Target, the molybdopterin synthase sulfur carrier subunit from Blastopirellula: MARNNPMQIIIPTSLRSSAEGNSDIDVDAASVAEALEKAFVQFPDLKHSLMDDAGMLRSHINLFVNDRNIRNLDGDATKLGAGDELLILGALAGG

Starting design, a 90-residue minibinder: SLHVTKSVLDEEGYQYTVYAAPRKIKIFKMKGENATAINIVDDPNKKVTMDDVEKGKEELKKVLPNIDEETLEKVLELLREAVEEIIAAQ

Co-folded model of the target and the binder:
Amino acid sequence: MARNNPMQIIIPTSLRSSAEGNSDIDVDAASVAEALEKAFVQFPDLKHSLMDDAGMLRSHINLFVNDRNIRNLDGDATKLGAGDELLILGALAGG
Amino acid sequence: SLHVTKSVLDEEGYQYTVYAAPRKIKIFKMKGENATAINIVDDPNKKVTMDDVEKGKEELKKVLPNIDEETLEKVLELLREAVEEIIAAQ
């Protein structure tokens, strides 16, 4: 039996328009990089909201694996386990 | 899955985001790349209630002892609203 790594990407209200109104995305991913890649395939506008033209995470975007900011872990190489949540936080865009 | 997020800025430019789900409450404090999480409730066996808003107040004051009263009240108001929405949606 193949082991799946189901996890959720949590989309804050301010970014849901970039994910076709979805509040979360269910993906099978073992790293933050893999989770983001799959999310961006589904929702290309989300990539523009999170990444700059150089492919780097925008400075006003923070990603949390559960309670831990990935900037304090291994960045996009941070490993994910089944049932983990990847929360996207961005700066307020005016309300 | 069901969740609610709400955010507010303080006068120093820090964004506070409340996150509520049926069995979870978290609060995030963020300015640019400086972002931390405060876990309030994460109990897979117990649905959140309005009493958990008071736990949020206690934990915020413990983790952020220098939080100004105006900011604290704004964050707690958002948390109350988020928890009410979660309860109502169940």

The site centers on a strand surface of the target that includes Ile10, Asn62, Phe64, Glu85, Leu87 and Leu89. Around it lie loops bearing Thr13, Ser59, Asp67 and Arg71, and the tail from Gly90 to Leu92. The binder meets this surface with four strands and adjoining loops. All structures and effects come from computational prediction, with nothing measured in a laboratory. Each candidate carries one or more binder replacements and is compared with the template, the best design up to that point.

## Candidate 1

The p.Gln15Phe/p.Phe28Trp/p.Asn39Arg variant looks, in prediction, like a far worse binder than the template. In the starting design, binder Gln15 hydrogen-bonds to the backbone of the target's tail, Phe28 rests on target Phe64, Leu87 and Leu89, and Asn39 touches target Asp67. The variant cannot be placed reliably. Crowding by the larger side chains is plausible, but no single cause can be identified.

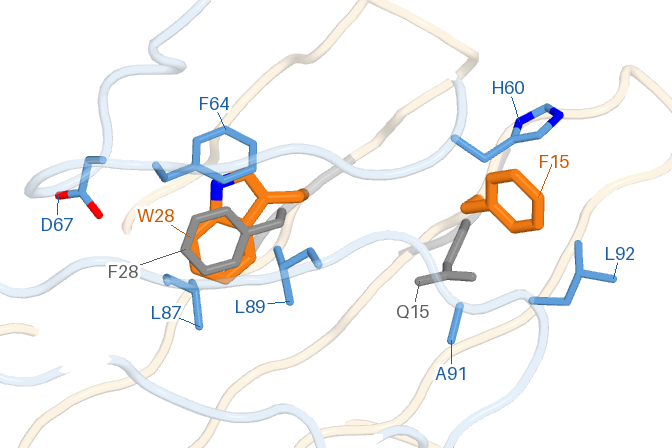
p.Phe28Trp and p.Gln15Phe near target Phe64, Leu87, Leu89 and Leu92, with old side chains gray, new ones orange and target residues blue. Throughout, dashed lines are the polar contacts of just the one model drawn; a bond that most other predictions lack is treated as absent in the text.

## Candidate 2

The p.Phe28Met/p.Glu33Asp/p.Asn39Leu variant is predicted to bind much less tightly than the template. Methionine removes the aromatic ring from the binder's third strand, and leucine removes a polar amide beside target Asp67. Aspartate shortens the loop residue that forms a salt bridge with target Arg71. No dependable complex emerges, so the new contacts are unknown.

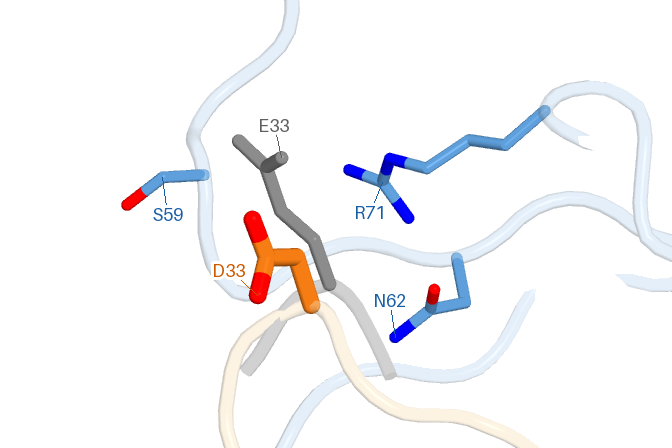
p.Glu33Asp with target Ser59, Asn62 and Arg71.

## Candidate 3

With p.Gln15Ser, the binder may well bind about as before, according to the model. Serine, on the second strand, still lies against target Ala91 and Leu92 and hydrogen-bonds to the Leu92 backbone. The bond to target Gly90 disappears, as does the backbone bond from binder Ala35 to target Asn69. A small polar residue seems sufficient here, and the template is unchanged.

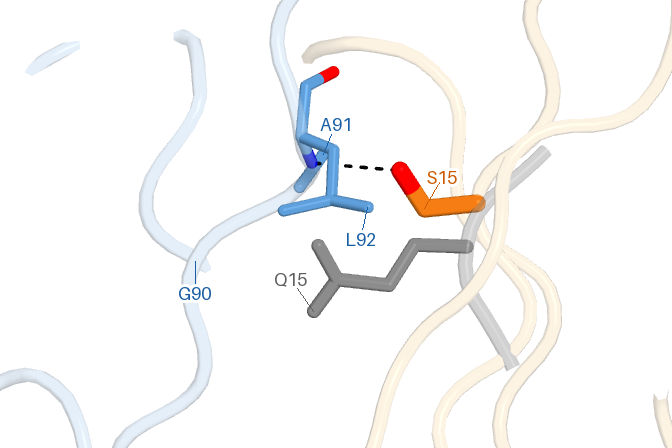
p.Gln15Ser with target Gly90, Ala91 and Leu92.

## Candidate 4

Set against the template, the p.His3Tyr/p.Lys26Met/p.Ala35Gly variant has inferior predicted binding. Tyrosine reproduces the histidine's contacts with target Ile10, Arg16 and Ser23. Methionine still touches target Asp67 but cannot form the lysine's salt bridge, and glycine gives up the alanine's packing against target Asn62 and Phe64. Either loss could contribute.

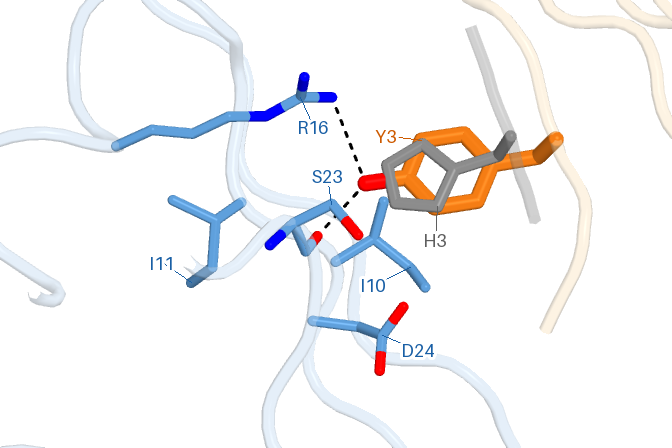
p.His3Tyr with target Ile10, Arg16, Ser23 and Asp24.

## Candidate 5

When introduced into the binder, p.Ser7Asn/p.Leu9Met/p.Tyr19Arg impairs predicted binding. On the first strand, methionine preserves contact with target Leu92, whereas asparagine only grazes it. Arginine keeps the tyrosine's contact with target Ile10, reaches Leu87 and forms a salt bridge with Glu85. Elsewhere, binder Met30, Ala35 and Ala37 lose contacts, which may offset the new ion pair.

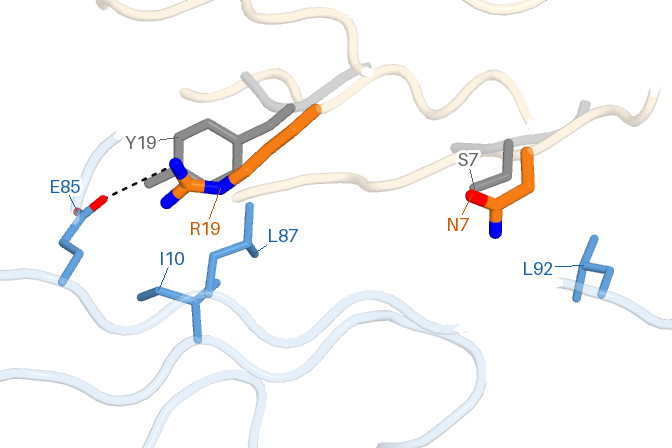
p.Tyr19Arg and p.Ser7Asn with target Ile10, Glu85, Leu87 and Leu92.

## Candidate 6

The p.Ser7Phe/p.Glu33Tyr/p.Ala37Pro variant looks like a much worse binder in the model. Phenylalanine meets target Leu92, as serine does. Tyrosine lies against target Arg71 but lacks the glutamate's salt bridge and its backbone bond to target Ser59. Proline, generally a poor fit within a strand, loses target Phe64 and scarcely reaches Asp67. The disruption thus spans both the binder's loop and its fourth strand.

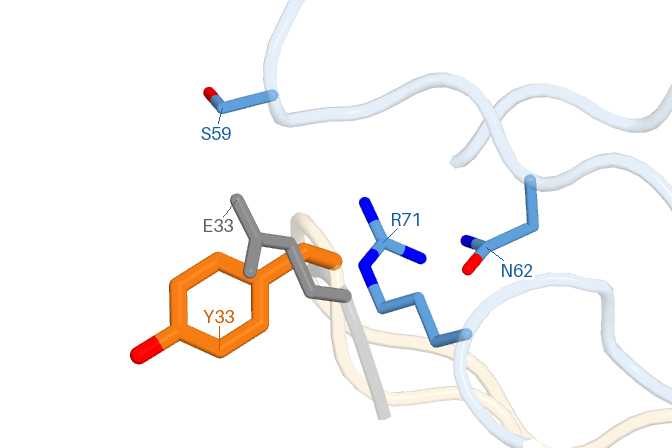
p.Glu33Tyr with target Ser59, Asn62 and Arg71.

## Candidate 7

The p.Pro22Arg/p.Met30Arg/p.Glu33Asn variant is expected to bind far less tightly than the template. Binder position 22, in a loop, makes no lasting target contact with either residue. Arg30 stays on target Leu89 and trades the methionine's other packing for hydrogen bonds to His60, Asn62 and Gly90. Asn33 forms backbone bonds with target Asn62 and Arg71, but the salt bridge and the bond to Ser59 are gone. The added hydrogen bonds apparently do not compensate.

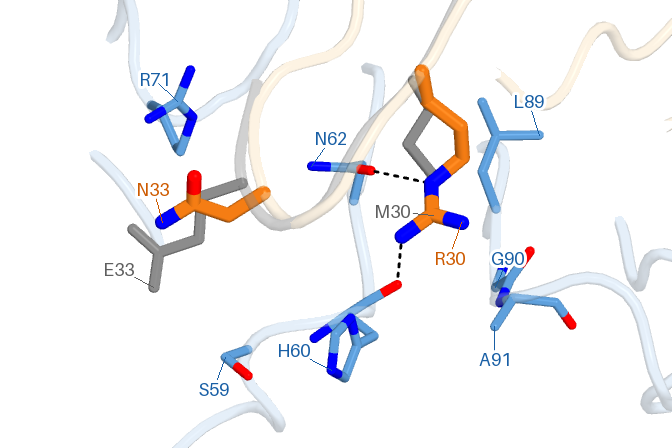
p.Met30Arg and p.Glu33Asn with target Ser59, His60, Asn62, Arg71 and Leu89.

## Candidate 8

With p.Lys26Glu, the model suggests that the binder may well bind less avidly. The lysine on the third strand forms a salt bridge with target Asp67, whereas glutamate brings a like charge close to that residue. With no other contact changing, lost attraction and added repulsion are the likely explanation.

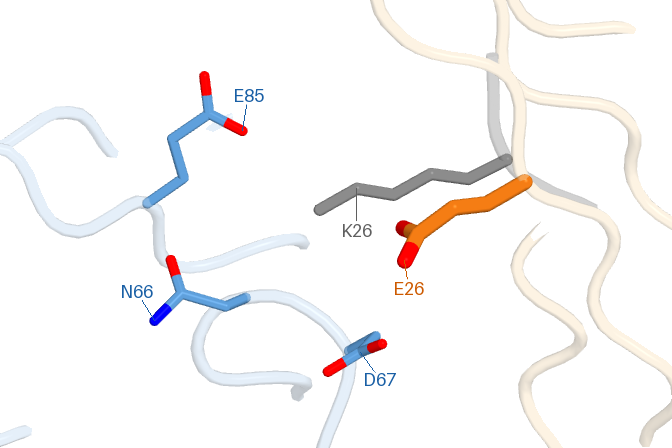
p.Lys26Glu with target Asn66, Asp67 and Glu85.

## Candidate 9

Against the template, computed binding of the p.Phe28Glu/p.Ala35Glu/p.Asn39Val variant is far inferior. Binder Phe28 and Ala35 both normally cover target Phe64, and Asn39 sits beside target Asp67. The model finds no trustworthy arrangement for the variant. Burying carboxylates against a nonpolar surface would be costly, although there are no reliable contacts to confirm that reading.

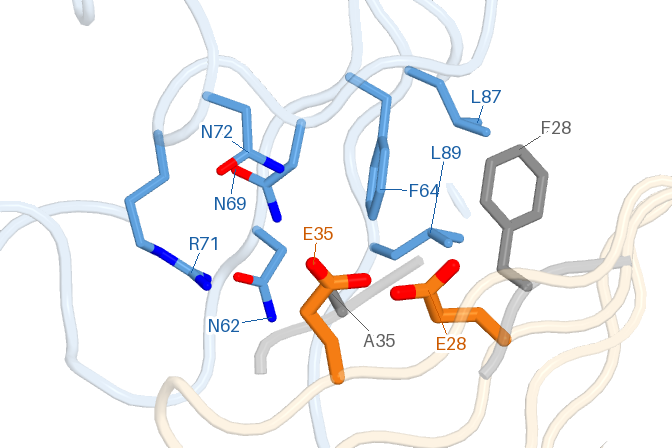
p.Ala35Glu and p.Phe28Glu with target Asn62, Phe64, Leu87 and Leu89.

## Candidate 10

Introducing p.Gln15Trp weakens predicted binding. Tryptophan touches only target Ala91 and loses the glutamine's hydrogen bonds to the tail backbone. Binder Leu9, Thr17 and Met30 also lose contact with target Leu92, Leu89 and Gly90, respectively. Since serine is tolerated here, the bulky ring probably disturbs the tail in a way that a smaller polar side chain does not.

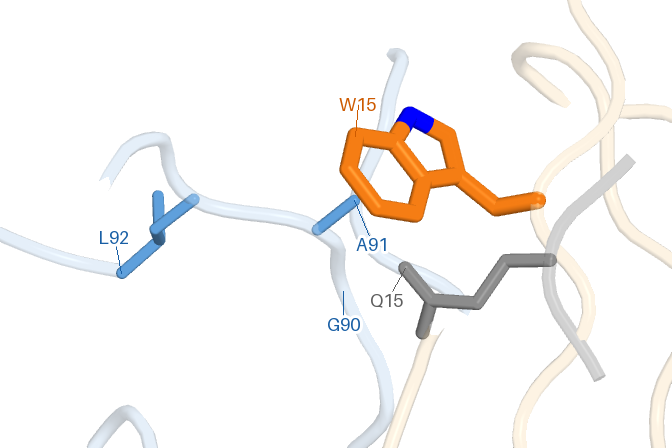
p.Gln15Trp with target Gly90, Ala91 and Leu92.

## Candidate 11

The p.Glu33Asn variant looks like a far worse binder than the template in prediction. Asparagine retains the backbone bond to target Ser59 and still touches Arg71, but loses the salt bridge and the packing against Ser59. Binder Ala35 also loses its bond to target Asn69, though that occurs without penalty in candidate 3. The glutamate's charge and reach therefore appear important, and this replacement could be enough to account for candidate 7.

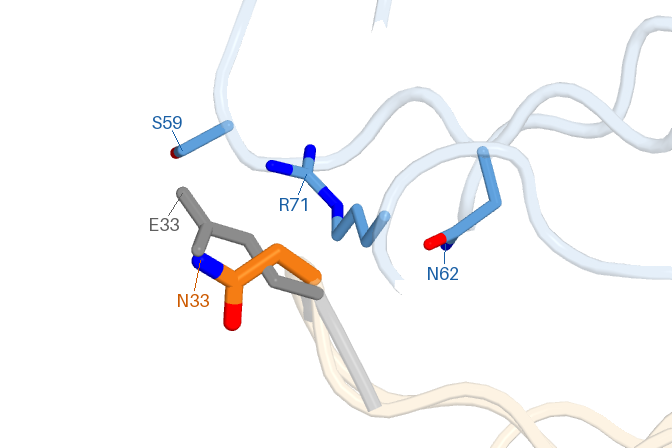
p.Glu33Asn with target Ser59, Asn62 and Arg71.

## Candidate 12

The p.His3Lys/p.Ser7Glu/p.Met30Gln variant is predicted to bind more tightly and becomes the template. Lys3, in the binder's N-terminal loop, keeps contact with target Ile10 and exchanges the histidine's bonds to Arg16 and Ser23 for one to Gln8. Glu7 leaves target Leu92 and only brushes Pro12, Thr13 and Ser14. Gln30 keeps just target Leu89 of the methionine's packing partners. These contacts are sparser and do not explain the gain, which cannot be assigned to any one replacement.

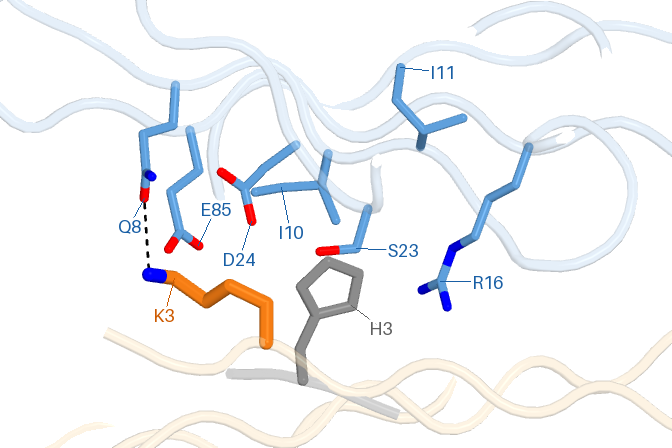
p.His3Lys with target Gln8, Ile10, Arg16 and Ser23.

## Candidate 13

With p.Lys26Arg, the binder may well bind more avidly, by the model's estimate. In the current template, the lysine touches target Asp67 without forming a salt bridge. Arginine keeps that contact, adds target Asn66 and forms a salt bridge with Glu85. Its longer reach and broad charged group seem suited to this acidic region, consistent with the penalty for glutamate. The replacement is carried into the template.

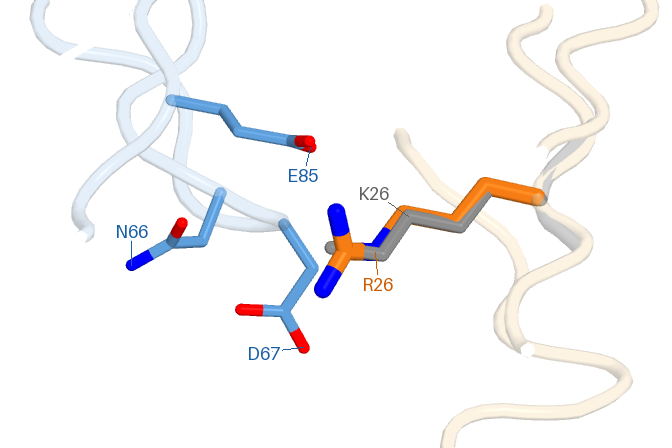
p.Lys26Arg with target Asn66, Asp67 and Glu85.

## Candidate 14

Set against the template, the p.Thr36Ile variant is essentially indistinguishable in predicted binding. Both side chains on the fourth strand make only marginal contact with target Phe64, so the added hydrophobicity probably has little to act on. The template keeps threonine.

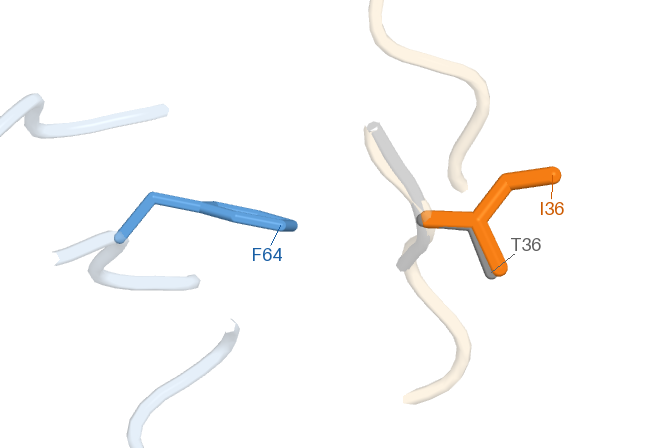
p.Thr36Ile with target Phe64.

## Candidate 15

When introduced together, p.Thr5Leu/p.Tyr19Gln/p.Ala37Ser impair modelled binding. Leucine stays against target Pro12 but loses the threonine's side-chain and backbone hydrogen bonds with Thr13. Glutamine retains the tyrosine's bond to target Glu85 in this template but no longer covers Ile10. Serine preserves the alanine's packing and adds a bond to the backbone of target Asp67. The losses at binder positions 5 and 19 are the likelier causes, though neither is isolated.

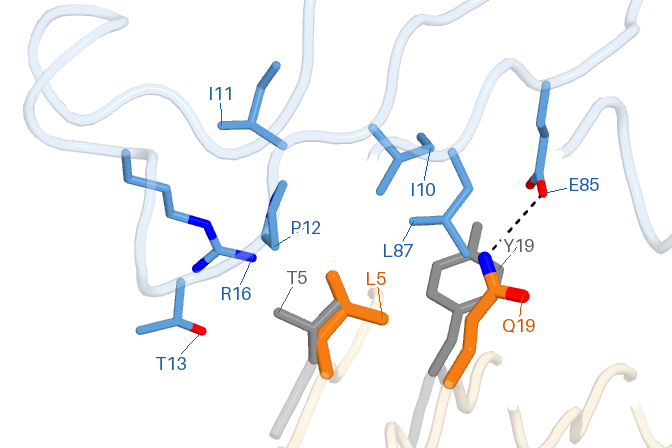
p.Thr5Leu and p.Tyr19Gln with target Ile10, Pro12, Thr13 and Glu85.

## Candidate 16

The p.Gln15Asn/p.Phe28Trp/p.Gly32Val variant looks like a much worse binder in prediction. It shortens the side chain facing the target's tail, enlarges the ring over target Phe64, and adds a branched residue where the binder's loop backbone bonds to target Asn62. No credible docking results. Every candidate that alters binder Phe28 behaves this way, but each carries other replacements too.

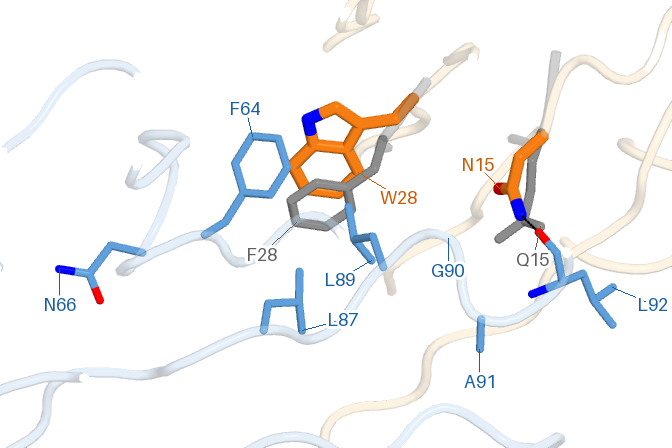
p.Phe28Trp and p.Gln15Asn with target Phe64, Leu87, Leu89 and Leu92.

## Candidate 17

The p.Asn39Val variant is expected to bind about as tightly as the template, which stays unchanged. Valine still rests against target Asp67 but cannot make the hydrogen bond that asparagine forms in this template. That bond seems dispensable, which suggests that the glutamates matter more than the valine in candidate 9.

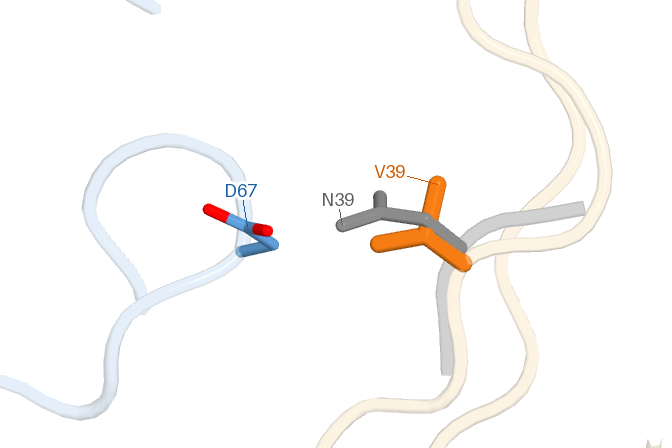
p.Asn39Val with target Asp67.

## Candidate 18

With p.Thr5Gln/p.Thr17Val/p.Ala35Phe, the binder may well bind far less avidly, as modelled. Glutamine touches target Pro12 but, like leucine, loses the bonds with Thr13. Valine preserves the contact with target Leu89. Phenylalanine meets target Phe64, Asn69 and Asn72, but gives up the alanine's contact with Asn62 and its backbone bond to Asn69. Binder Gln15 also loses part of its hold on the tail, suggesting that the poorer fit extends across the interface.

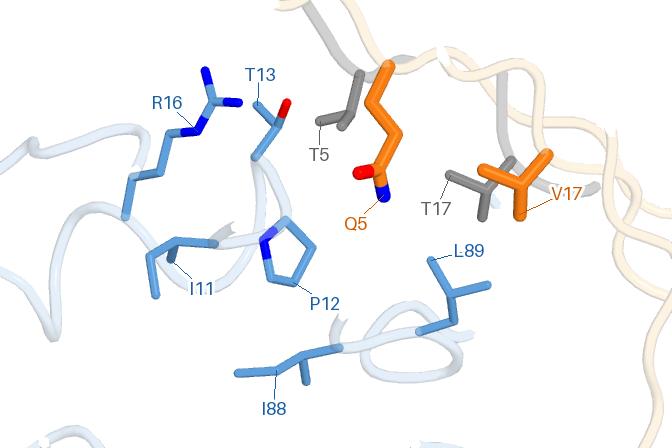
p.Thr5Gln and p.Thr17Val with target Pro12, Thr13 and Leu89.

## Candidate 19

Compared with the template, the p.Glu7Thr/p.Glu33Gly/p.Ala37Leu variant has greatly inferior predicted binding. Threonine touches target Leu92, as Glu7 does in the current template. Glycine loses both the salt bridge to target Arg71 and the backbone bond to Ser59, while leucine keeps target Asp67 but loses Phe64. Binder Arg26 gains a salt bridge with target Asp67, seemingly too little to compensate. The result agrees with the sensitivity of position 33 in candidate 11.

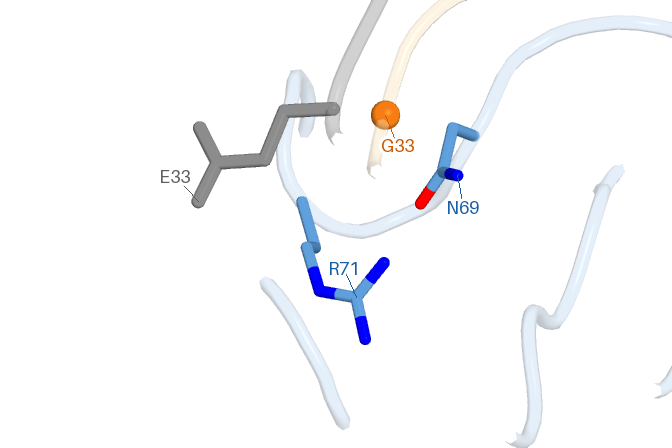
p.Glu33Gly with target Asn69 and Arg71, with the old binder superimposed on the new pose.

## Final design and requirements of the site

The best design is candidate 13, which carries p.His3Lys/p.Ser7Glu/p.Lys26Arg/p.Met30Gln. Its interface is confidently modelled, and it is predicted to bind far better than the starting design.

Final sequence: SLKVTKEVLDEEGYQYTVYAAPRKIRIFKQKGENATAINIVDDPNKKVTMDDVEKGKEELKKVLPNIDEETLEKVLELLREAVEEIIAAQ

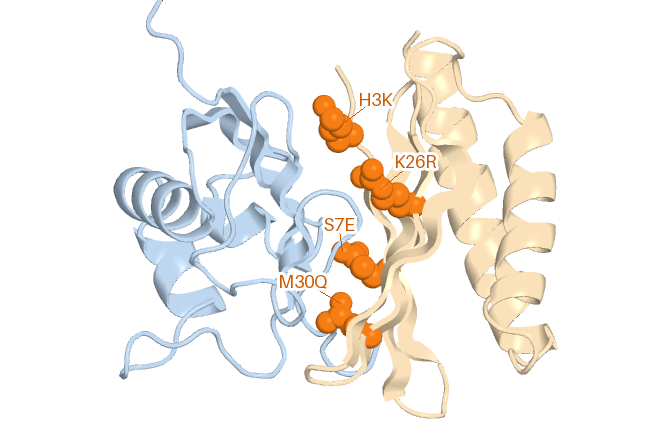
The final complex, with the target pale blue, the binder pale orange and the side chains that differ from the start as orange spheres.

The predictions most clearly favor complementary charges: glutamate at binder position 33, facing target Arg71, and arginine at binder position 26, near target Asp67 and Glu85. They disfavor asparagine at 33 and an acidic residue at 26. Binder position 15 suits a polar residue that can bond to the tail backbone, such as glutamine or serine, while tryptophan is disfavored.

On evidence from combined replacements only, the predictions also favor keeping binder Phe28 over target Phe64, Leu87 and Leu89, the small Ala35 and Ala37 against target Phe64, Thr5 bonded to target Thr13, and Tyr19 on target Ile10. Charge or extra bulk against the hydrophobic patch appears best avoided. Binder Lys3, Glu7 and Gln30 are favored as a set, with their individual roles unresolved. Binder positions 36 and 39 tolerate isoleucine and valine, respectively, without predicted gain.